# Fitting a nanobody to a patch of oil and charge

Greasy side chains favor burial, while charged groups and exposed backbone need polar partners to replace the water they lose. This site, on a host attachment protein from an unclassified Novosphingobium, presents both demands: leucines and valines lie among glutamates, across loops, strands and helices.

The target sequence: MLLPHAAVVVIVDGHGWSLLRNGGNETEPELHALPLPELVEHNHGSGGRHGSSSGGTSAHQMREDAHAAAVADWLNRQVAGHKLEHIVVIATPRTLGELRRHYTPAVERALVGELAKNLLGRQPQEVLQALRAPLQ

The starting nanobody: QVQLQESGGGLVQAGGSLRLSCAGSGRLSSFSAVAWFRQAPGKEREFVSSIRIRSGAPVYRDSVKGRFTIARDNAANAVYLQMNSLKPEDTAVYYCAATAFSDFSLYWGQGTQVTVSS

Backbone model:
Amino acid sequence: MLLPHAAVVVIVDGHGWSLLRNGGNETEPELHALPLPELVEHNHGSGGRHGSSSGGTSAHQMREDAHAAAVADWLNRQVAGHKLEHIVVIATPRTLGELRRHYTPAVERALVGELAKNLLGRQPQEVLQALRAPLQ
Amino acid sequence: QVQLQESGGGLVQAGGSLRLSCAGSGRLSSFSAVAWFRQAPGKEREFVSSIRIRSGAPVYRDSVKGRFTIARDNAANAVYLQMNSLKPEDTAVYYCAATAFSDFSLYWGQGTQVTVSS
């Protein structure tokens, strides 16, 4: 596996997230947990269109979408501020889809890869194993 | 499954140059990185160079910095390793490797022989 030094691994689900960083080199990676910053969430899901839907988006889905948007907004700011150069995103397929709607072109270039799994709450060593050998 | 194929190996005199090519069955955009490794007889396979497909950022082992250049060619859908000022200690089988963007699966080519005569 080729994971850049100082690459940040972002693990996201519908409600939470975590951050890890590779303190090792590309061929000998070593993941360590990072402190979580506070996310700024905005009311992106409110509006007449949502309120007029007869079978519409649940309040639950709107909170999950707002969470994904807040994580993406954080990533956008970090990359624009040159605080992140290499990003791996690990999230469920639905959350990945929502995150992608919010990335800037700069974040798109900083993406090293994506893993469509729910690994929130796993130890850094377990996350690293998933990145090395996705399935056995 | 992704298949990688190296080309451009051969026999060359010390001080000479070769250009290795790595092409695959898929688009370069499907990879996170493409790398070159080499294995000399009786030795373990070692990292030579890599390139991040989206950013174009290269990495080199110290012993090849300034002599080797890795580059991607989007038009040819290939990654190249330009090897200049070759030395007998560069003699090895050179392997292309690629990491998939979407699941980090690692793919290997079959290797191409590079022989540098003194």
């Amino acid at each position: 596996m080729l994971l850049p030094h100082a690459a940040v691994v972002v693990i996201v689900d519908g409600h939470g997230w975590s951050l890890l960083r590779n303190g090792g080199n590309e061929t000998e990676p070593e993941l360590h947990a990072l402190p979580l910053p506070e996310l700024v969430e905005h009311n992106h899901g409110s509006g007449g269109r949502h309120g007029s839907s007869s079978g519409g988006t649940s309040a639950h889905q709107m909170r999950e979408d707002a969470h994904a948007a807040a994580v993406a907004d954080w990533l956008n700011r970090q990359v624009a501020g040159h605080k992140l150069e290499h990003i791996v995103v690990i999230a469920t397929p639905r959350t990945l889809g929502e995150l992608r709607r919010h990335y800037t072109p700069a974040v798109e270039r900083a993406l090293v890869g994506e893993l469509a799994k729910n690994l929130l709450g796993r130890q850094p060593q377990e996350v690293l194993q998933a990145l090395r050998a996705p399935l056995q | 499954q992704v298949q990688l194929q190296e080309s451009g190996g051969g026999l060359v005199q010390a001080g000479g140059s070769l250009r290795l090519s790595c092409a695959g069955s898929g688009r370069l955009s499907s990879f996170s990185a493409v790398a070159w490794f080499r294995q000399a007889p009786g030795k373990e396979r070692e990292f030579v160079s890599s390139i991040r497909i989206r950013s174009g950022a290269p990495v080199y082992r110290d012993s090849v910095k300034g002599r080797f250049t890795i580059a991607r060619d989007n038009a040819a859908n290939a990654v190249y390793l330009q090897m200049n000022s070759l030395k007998p200690e560069d003699t090895a089988v050179y392997y292309c490797a690629a990491t998939a963007f979407s699941d980090f699966s690692l793919y290997w080519g079959q290797g191409t022989q590079v022989t540098v005569s003194s």

All structures and binding effects here are model predictions, not experimental findings. Residues are numbered sequentially along each chain, without an antibody numbering scheme. Each mutant is made from and compared with the incumbent, the best design so far.

## 1. What do R52W and A57S do in CDR2?

They bring a predicted gain and become part of the incumbent. The binder's Arg52 lies against the target's Leu2 and Pro4, bonding to the Leu2 backbone and forming a salt bridge with Glu26. Trp52 trades those polar links for a hydrogen bond to Glu26 and wider packing that adds Leu3 and Val112. An indole plausibly suits this mixed surface.

The binder's Ser57 and Ser55 also gain hydrogen bonds to the target's Glu85 and His86 respectively, while Ser32 loses its bond to Val112 and Ala33 leaves Leu2. Neither change can take sole credit.

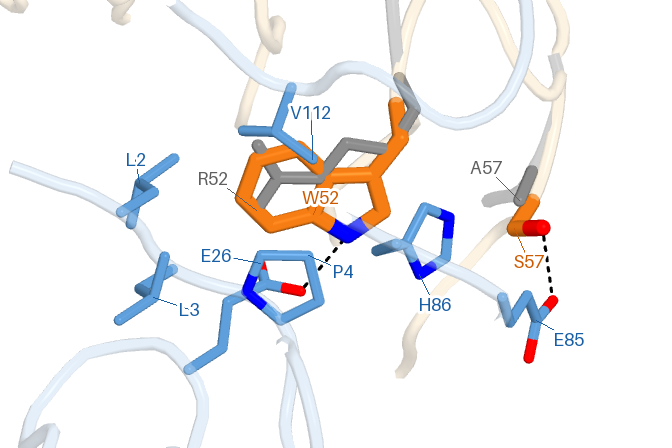
R52W and A57S near Leu2, Pro4, Glu26 and Glu85, with old side chains gray, new ones orange and target residues blue. The close-ups each come from a single predicted structure, whose polar contacts are dashed; the description keeps to bonds found in a majority of the models.

## 2. How does S32Y fare in CDR1?

Predicted affinity is much lower. The binder's Ser32 rests against the target's Val112, and with tyrosine there, no reliable pose emerges. The ring may simply need too much room.

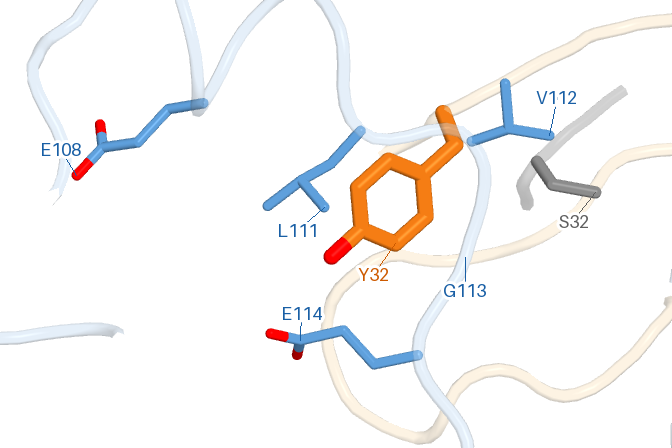
S32Y near the target's Leu111, Val112 and Gly113.

## 3. What follows from F104P in CDR3?

A large predicted loss follows. The binder's Phe104 covers the target's Met1, Val88, Gly113 and Leu131. Proline keeps only the Leu131 packing, and Trp52 and Ser55 lose their hold on the target's Glu26 and His86. New backbone bonds from Pro104 to Met1 and Ala133 apparently cannot replace the hydrophobic coverage.

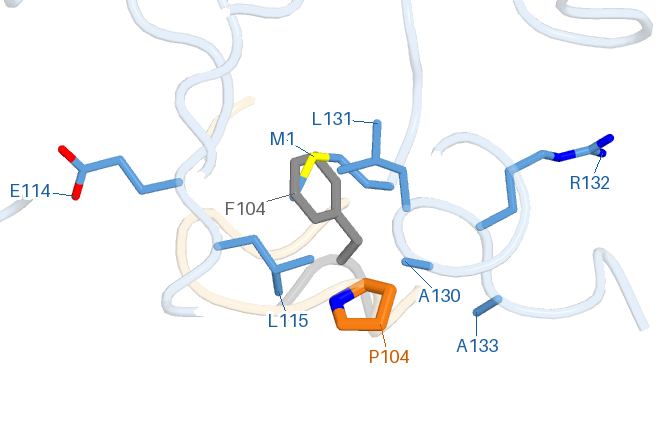
F104P near the target's Met1, Leu131 and Ala133.

## 4. What about S55P with S105D?

The predicted loss is large, and the complex becomes uncertain. Proline removes the hydroxyl of the binder's Ser55, which hydrogen-bonds to the target's His86, and constrains CDR2. Asp105 adds charge at a CDR3 position with no lasting contact. Either could be responsible.

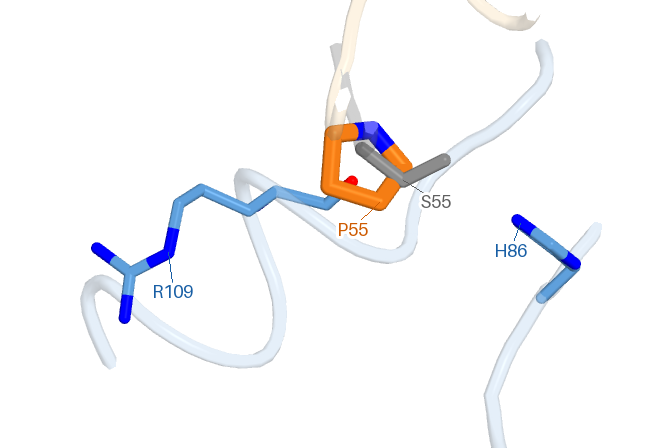
S55P, overlaid on the earlier pose, near the target's His86 and Arg109.

## 5. What does R54H do in CDR2?

Predicted affinity is far lower, with no trustworthy pose. The binder's Arg54 packs against the target's Arg109 and engages Glu108 through both a salt bridge and a hydrogen bond to its backbone. Shorter and mostly neutral, histidine probably cannot reproduce that arrangement.

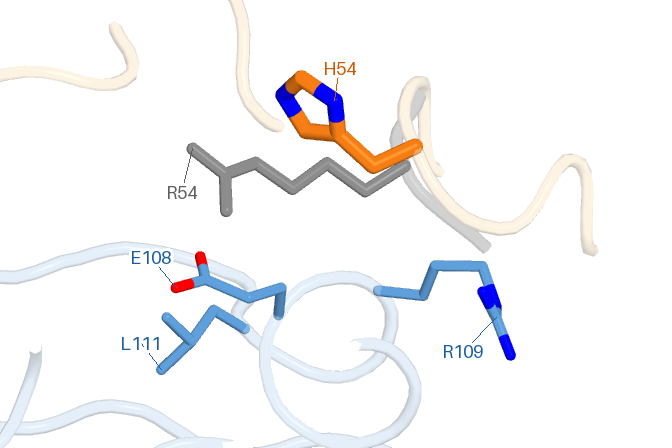
R54H, overlaid on the earlier pose, near the target's Glu108 and Arg109.

## 6. How do S55V and V59W fare together?

This mutant takes a heavy predicted loss and cannot be placed with confidence. Val55 lacks the hydroxyl that serine offers the target's His86, while Trp59 puts a bulky ring where the binder's valine meets the target's Glu26. Lost bonding and crowding are both plausible.

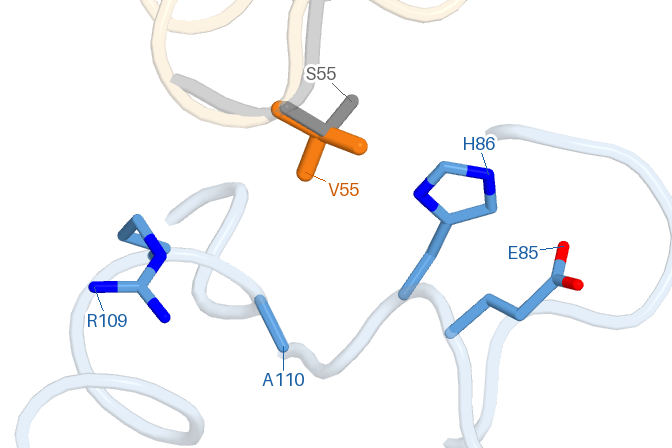
S55V near the target's Glu85, His86 and Arg109.

## 7. What happens with T99V and D103K?

Predicted affinity is sharply lower, and the pose is unresolved. The binder's Thr99 and Asp103 only graze the target's Leu2 and Glu114, respectively, so contacts explain little. Removing a hydroxyl and reversing a charge might disturb CDR3 itself.

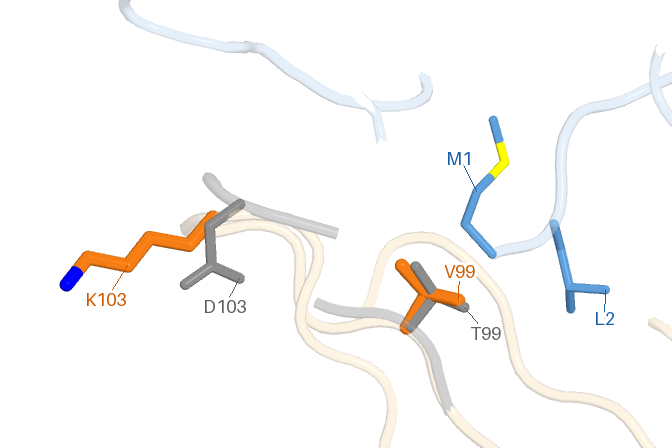
T99V and D103K, overlaid on the earlier pose, near the target's Met1 and Leu2.

## 8. What does S102T do in CDR3?

It yields a predicted gain and is carried forward. The binder's Ser102 brushes the target's Glu114, and threonine brushes Leu115 too. Such faint contact hardly explains the gain, though a branched side chain may steady the loop.

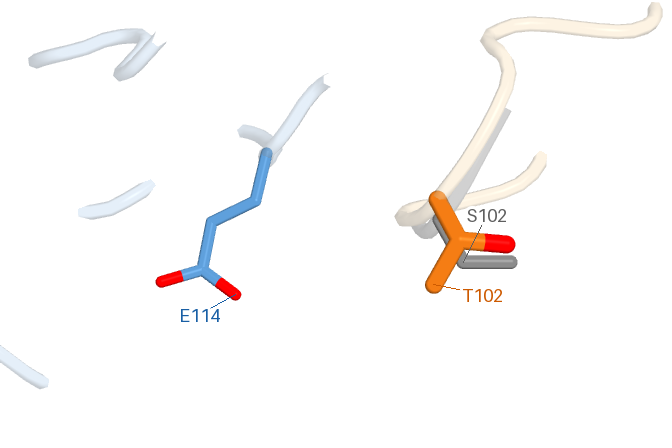
S102T beside the target's Glu114.

## 9. What comes of W52F with F104L?

Predicted affinity is about the same, so the incumbent stays. The binder's Phe52 retains the target's Leu2, Pro4 and Val112 but gives up Leu3 and Glu26. Leu104 only skims the patch that phenylalanine covers. Possibly in compensation, the binder's Ala33 and Thr99 settle against Leu2, and Ser32 bonds to the Val112 backbone.

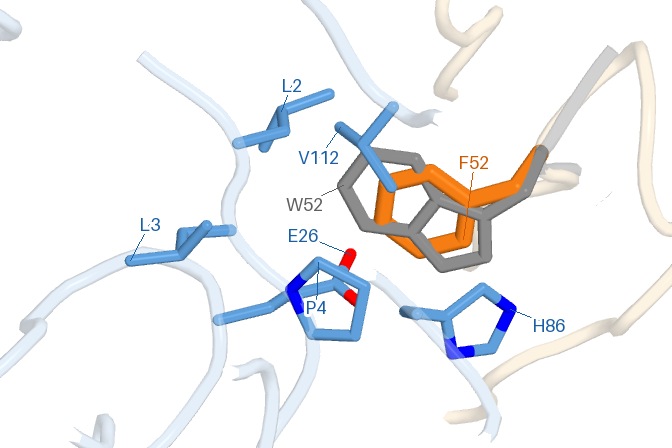
W52F near the target's Leu2, Pro4, Glu26 and Val112.

## 10. How about S32M with F104Y?

The pair gives a large predicted loss and no dependable pose. Met32 adds bulk beside the target's Val112, recalling the earlier tyrosine. Tyr104 brings a hydroxyl to the nonpolar patch around the target's Val88 and Leu131. Their effects cannot be separated.

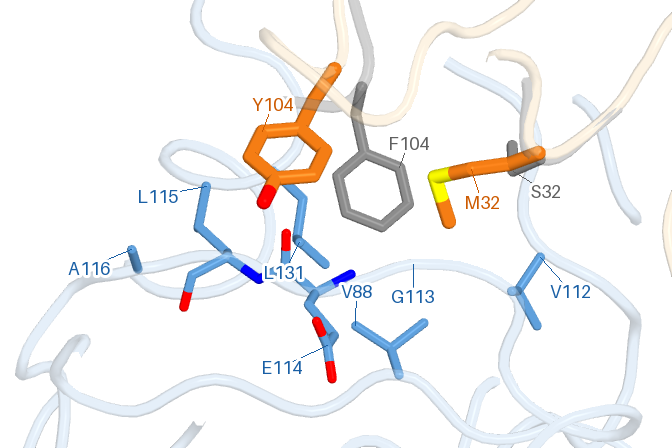
F104Y and S32M, overlaid on the earlier pose, near the target's Val88, Val112 and Leu131.

## 11. What do S30D and A100G do?

Predicted affinity is higher, and this mutant becomes the incumbent. Neither position, in CDR1 and CDR3 respectively, touches the target steadily before or after. The binder's Ser32 switches from packing against the target's Val112 to bonding with its backbone. The contacts leave the gain largely unexplained, but altered loop shape is a possibility.

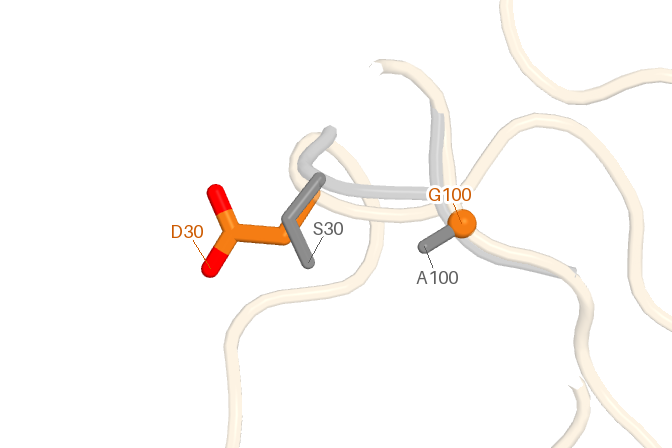
A100G and S30D, with no target residue close enough to draw.

## 12. What is the effect of F101Y in CDR3?

The result is a predicted loss. The binder's Phe101 lies along the target's Leu111 through Glu114 and makes a backbone-to-backbone hydrogen bond with Glu114. Tyrosine keeps all this and adds another bond to Glu114. Perhaps stripping water from the polar partners costs more than that bond returns.

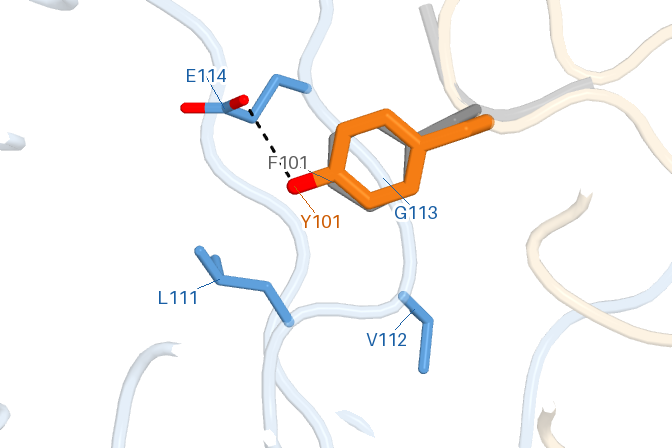
F101Y along the target's Leu111, Val112, Gly113 and Glu114.

## 13. What does W52F do alone?

Predicted affinity is essentially unchanged, and the incumbent keeps tryptophan. Phe52 covers the target's Leu2, Leu3, Pro4 and Val112, and the binder's Ser32 and Ala33 gain packing. Both position 52 and the binder's Ser50 lose their bonds to the target's Glu26, suggesting that nonpolar coverage matters more here.

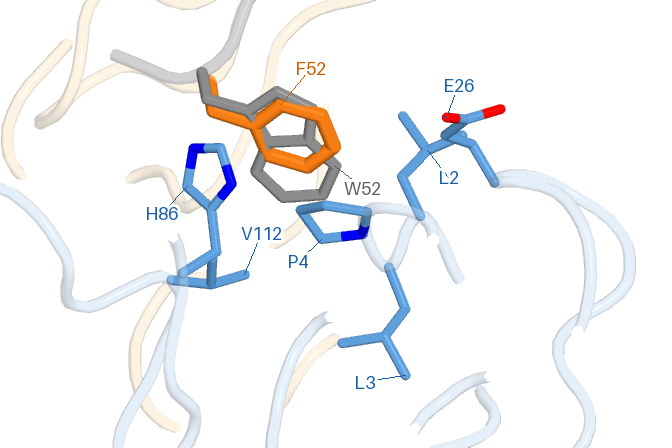
W52F near the target's Leu2, Leu3, Pro4, Glu26 and Val112.

## 14. How do S32V and T102H fare?

They cause a steep predicted loss, leaving the pose in doubt. Val32 is larger than serine and cannot make its side-chain bond to the backbone of the target's Val112. His102 puts a ring where threonine grazes the target's Glu114 and Leu115. Either change may fit poorly.

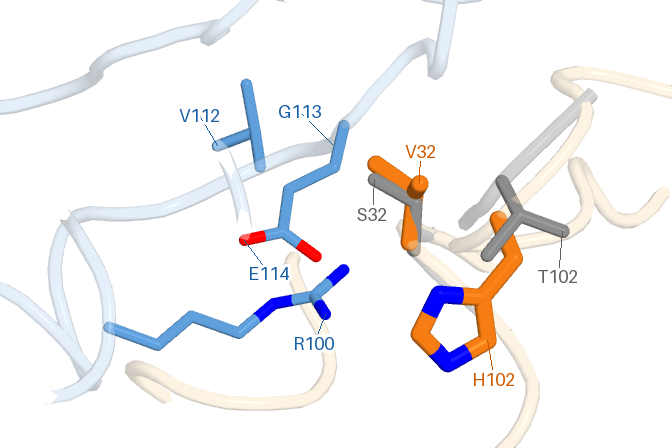
S32V and T102H near the target's Val112, Gly113 and Glu114.

## 15. What happens with S32G?

Predicted affinity holds roughly level, and serine stays. The binder's Gly32 loses the bond to the target's Val112 backbone and hardly touches that residue. Since every mutant with a larger residue here fares badly, smallness seems more important than the bond.

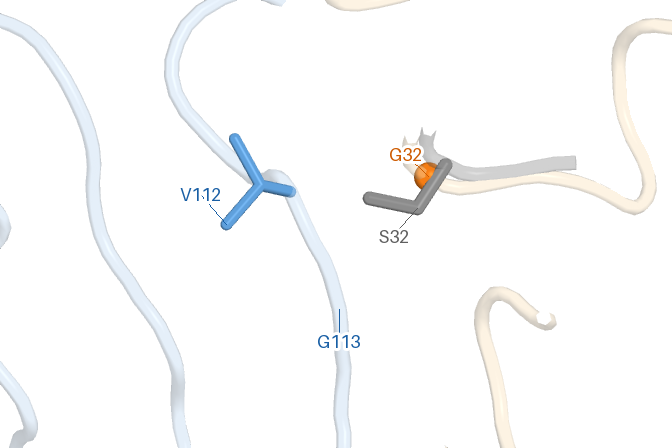
S32G beside the target's Val112 and Gly113.

## 16. What do R54K and F104L do together?

Predicted affinity is much lower. The binder's Lys54 still meets the target's Arg109 but loses the bond to the Glu108 backbone. Leu104 retains only the target's Met1, and the binder's Ser57 releases Glu85. Because F104L is tolerated in mutant 9, suspicion leans toward lysine, although the differing backgrounds prevent a firm assignment.

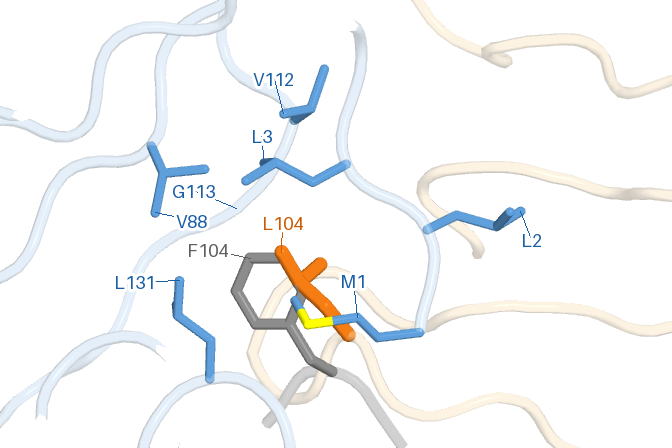
F104L near the target's Met1, Val88, Gly113 and Leu131.

## 17. What comes of A33K with S55N?

A large predicted loss results, without a credible pose. Lys33 brings a long, charged chain to a CDR1 position that grazes the target's Leu2. Asn55 replaces a serine that bonds to the target's His86 and, backbone to backbone, to Arg109. Either change could upset the fit.

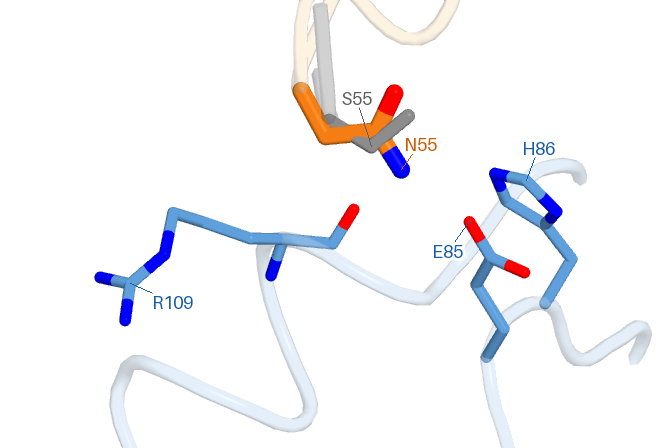
S55N, overlaid on the earlier pose, near the target's Glu85, His86 and Arg109.

## What does this target want?

Mutant 11 is the best design overall, carrying S30D, R52W, A57S, A100G and S102T. Its predicted affinity is far higher than the starting nanobody's, and its interface is modelled with confidence.

The final sequence: QVQLQESGGGLVQAGGSLRLSCAGSGRLSDFSAVAWFRQAPGKEREFVSSIWIRSGSPVYRDSVKGRFTIARDNAANAVYLQMNSLKPEDTAVYYCAATGFTDFSLYWGQGTQVTVSS

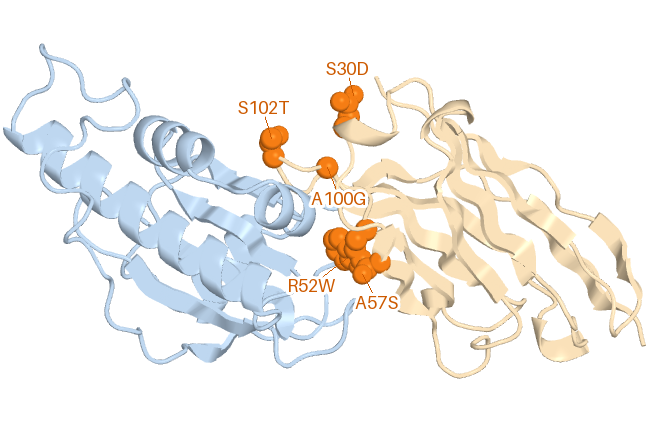
The final complex, with the target pale blue, the binder pale orange and side chains that differ from the start as orange spheres.

The predictions favor three hydrophobic anchors on the binder. Position 52 suits tryptophan or phenylalanine over the target's Leu2, Pro4 and Val112. Position 101 prefers phenylalanine to tyrosine along the target's Leu111 through Glu114. Position 104 suits phenylalanine against the target's Val88 and Leu131, with leucine tolerated in only one of two settings.

Around these, the favored binder has Arg54 at the target's Glu108, Ser55 at His86 and Ser57 at Glu85, although neither serine is tested alone. Its Ser50 and Val59 meet the target's Glu26, and framework Phe37 and Phe47 rest on Thr27. Thr102 and the Asp30/Gly100 pair help despite little or no contact.

The predictions favor serine or glycine at binder position 32, and argue against bulk there, proline at 104 and replacing Arg54. An extra hydrogen bond alone is no reason to expect tighter binding.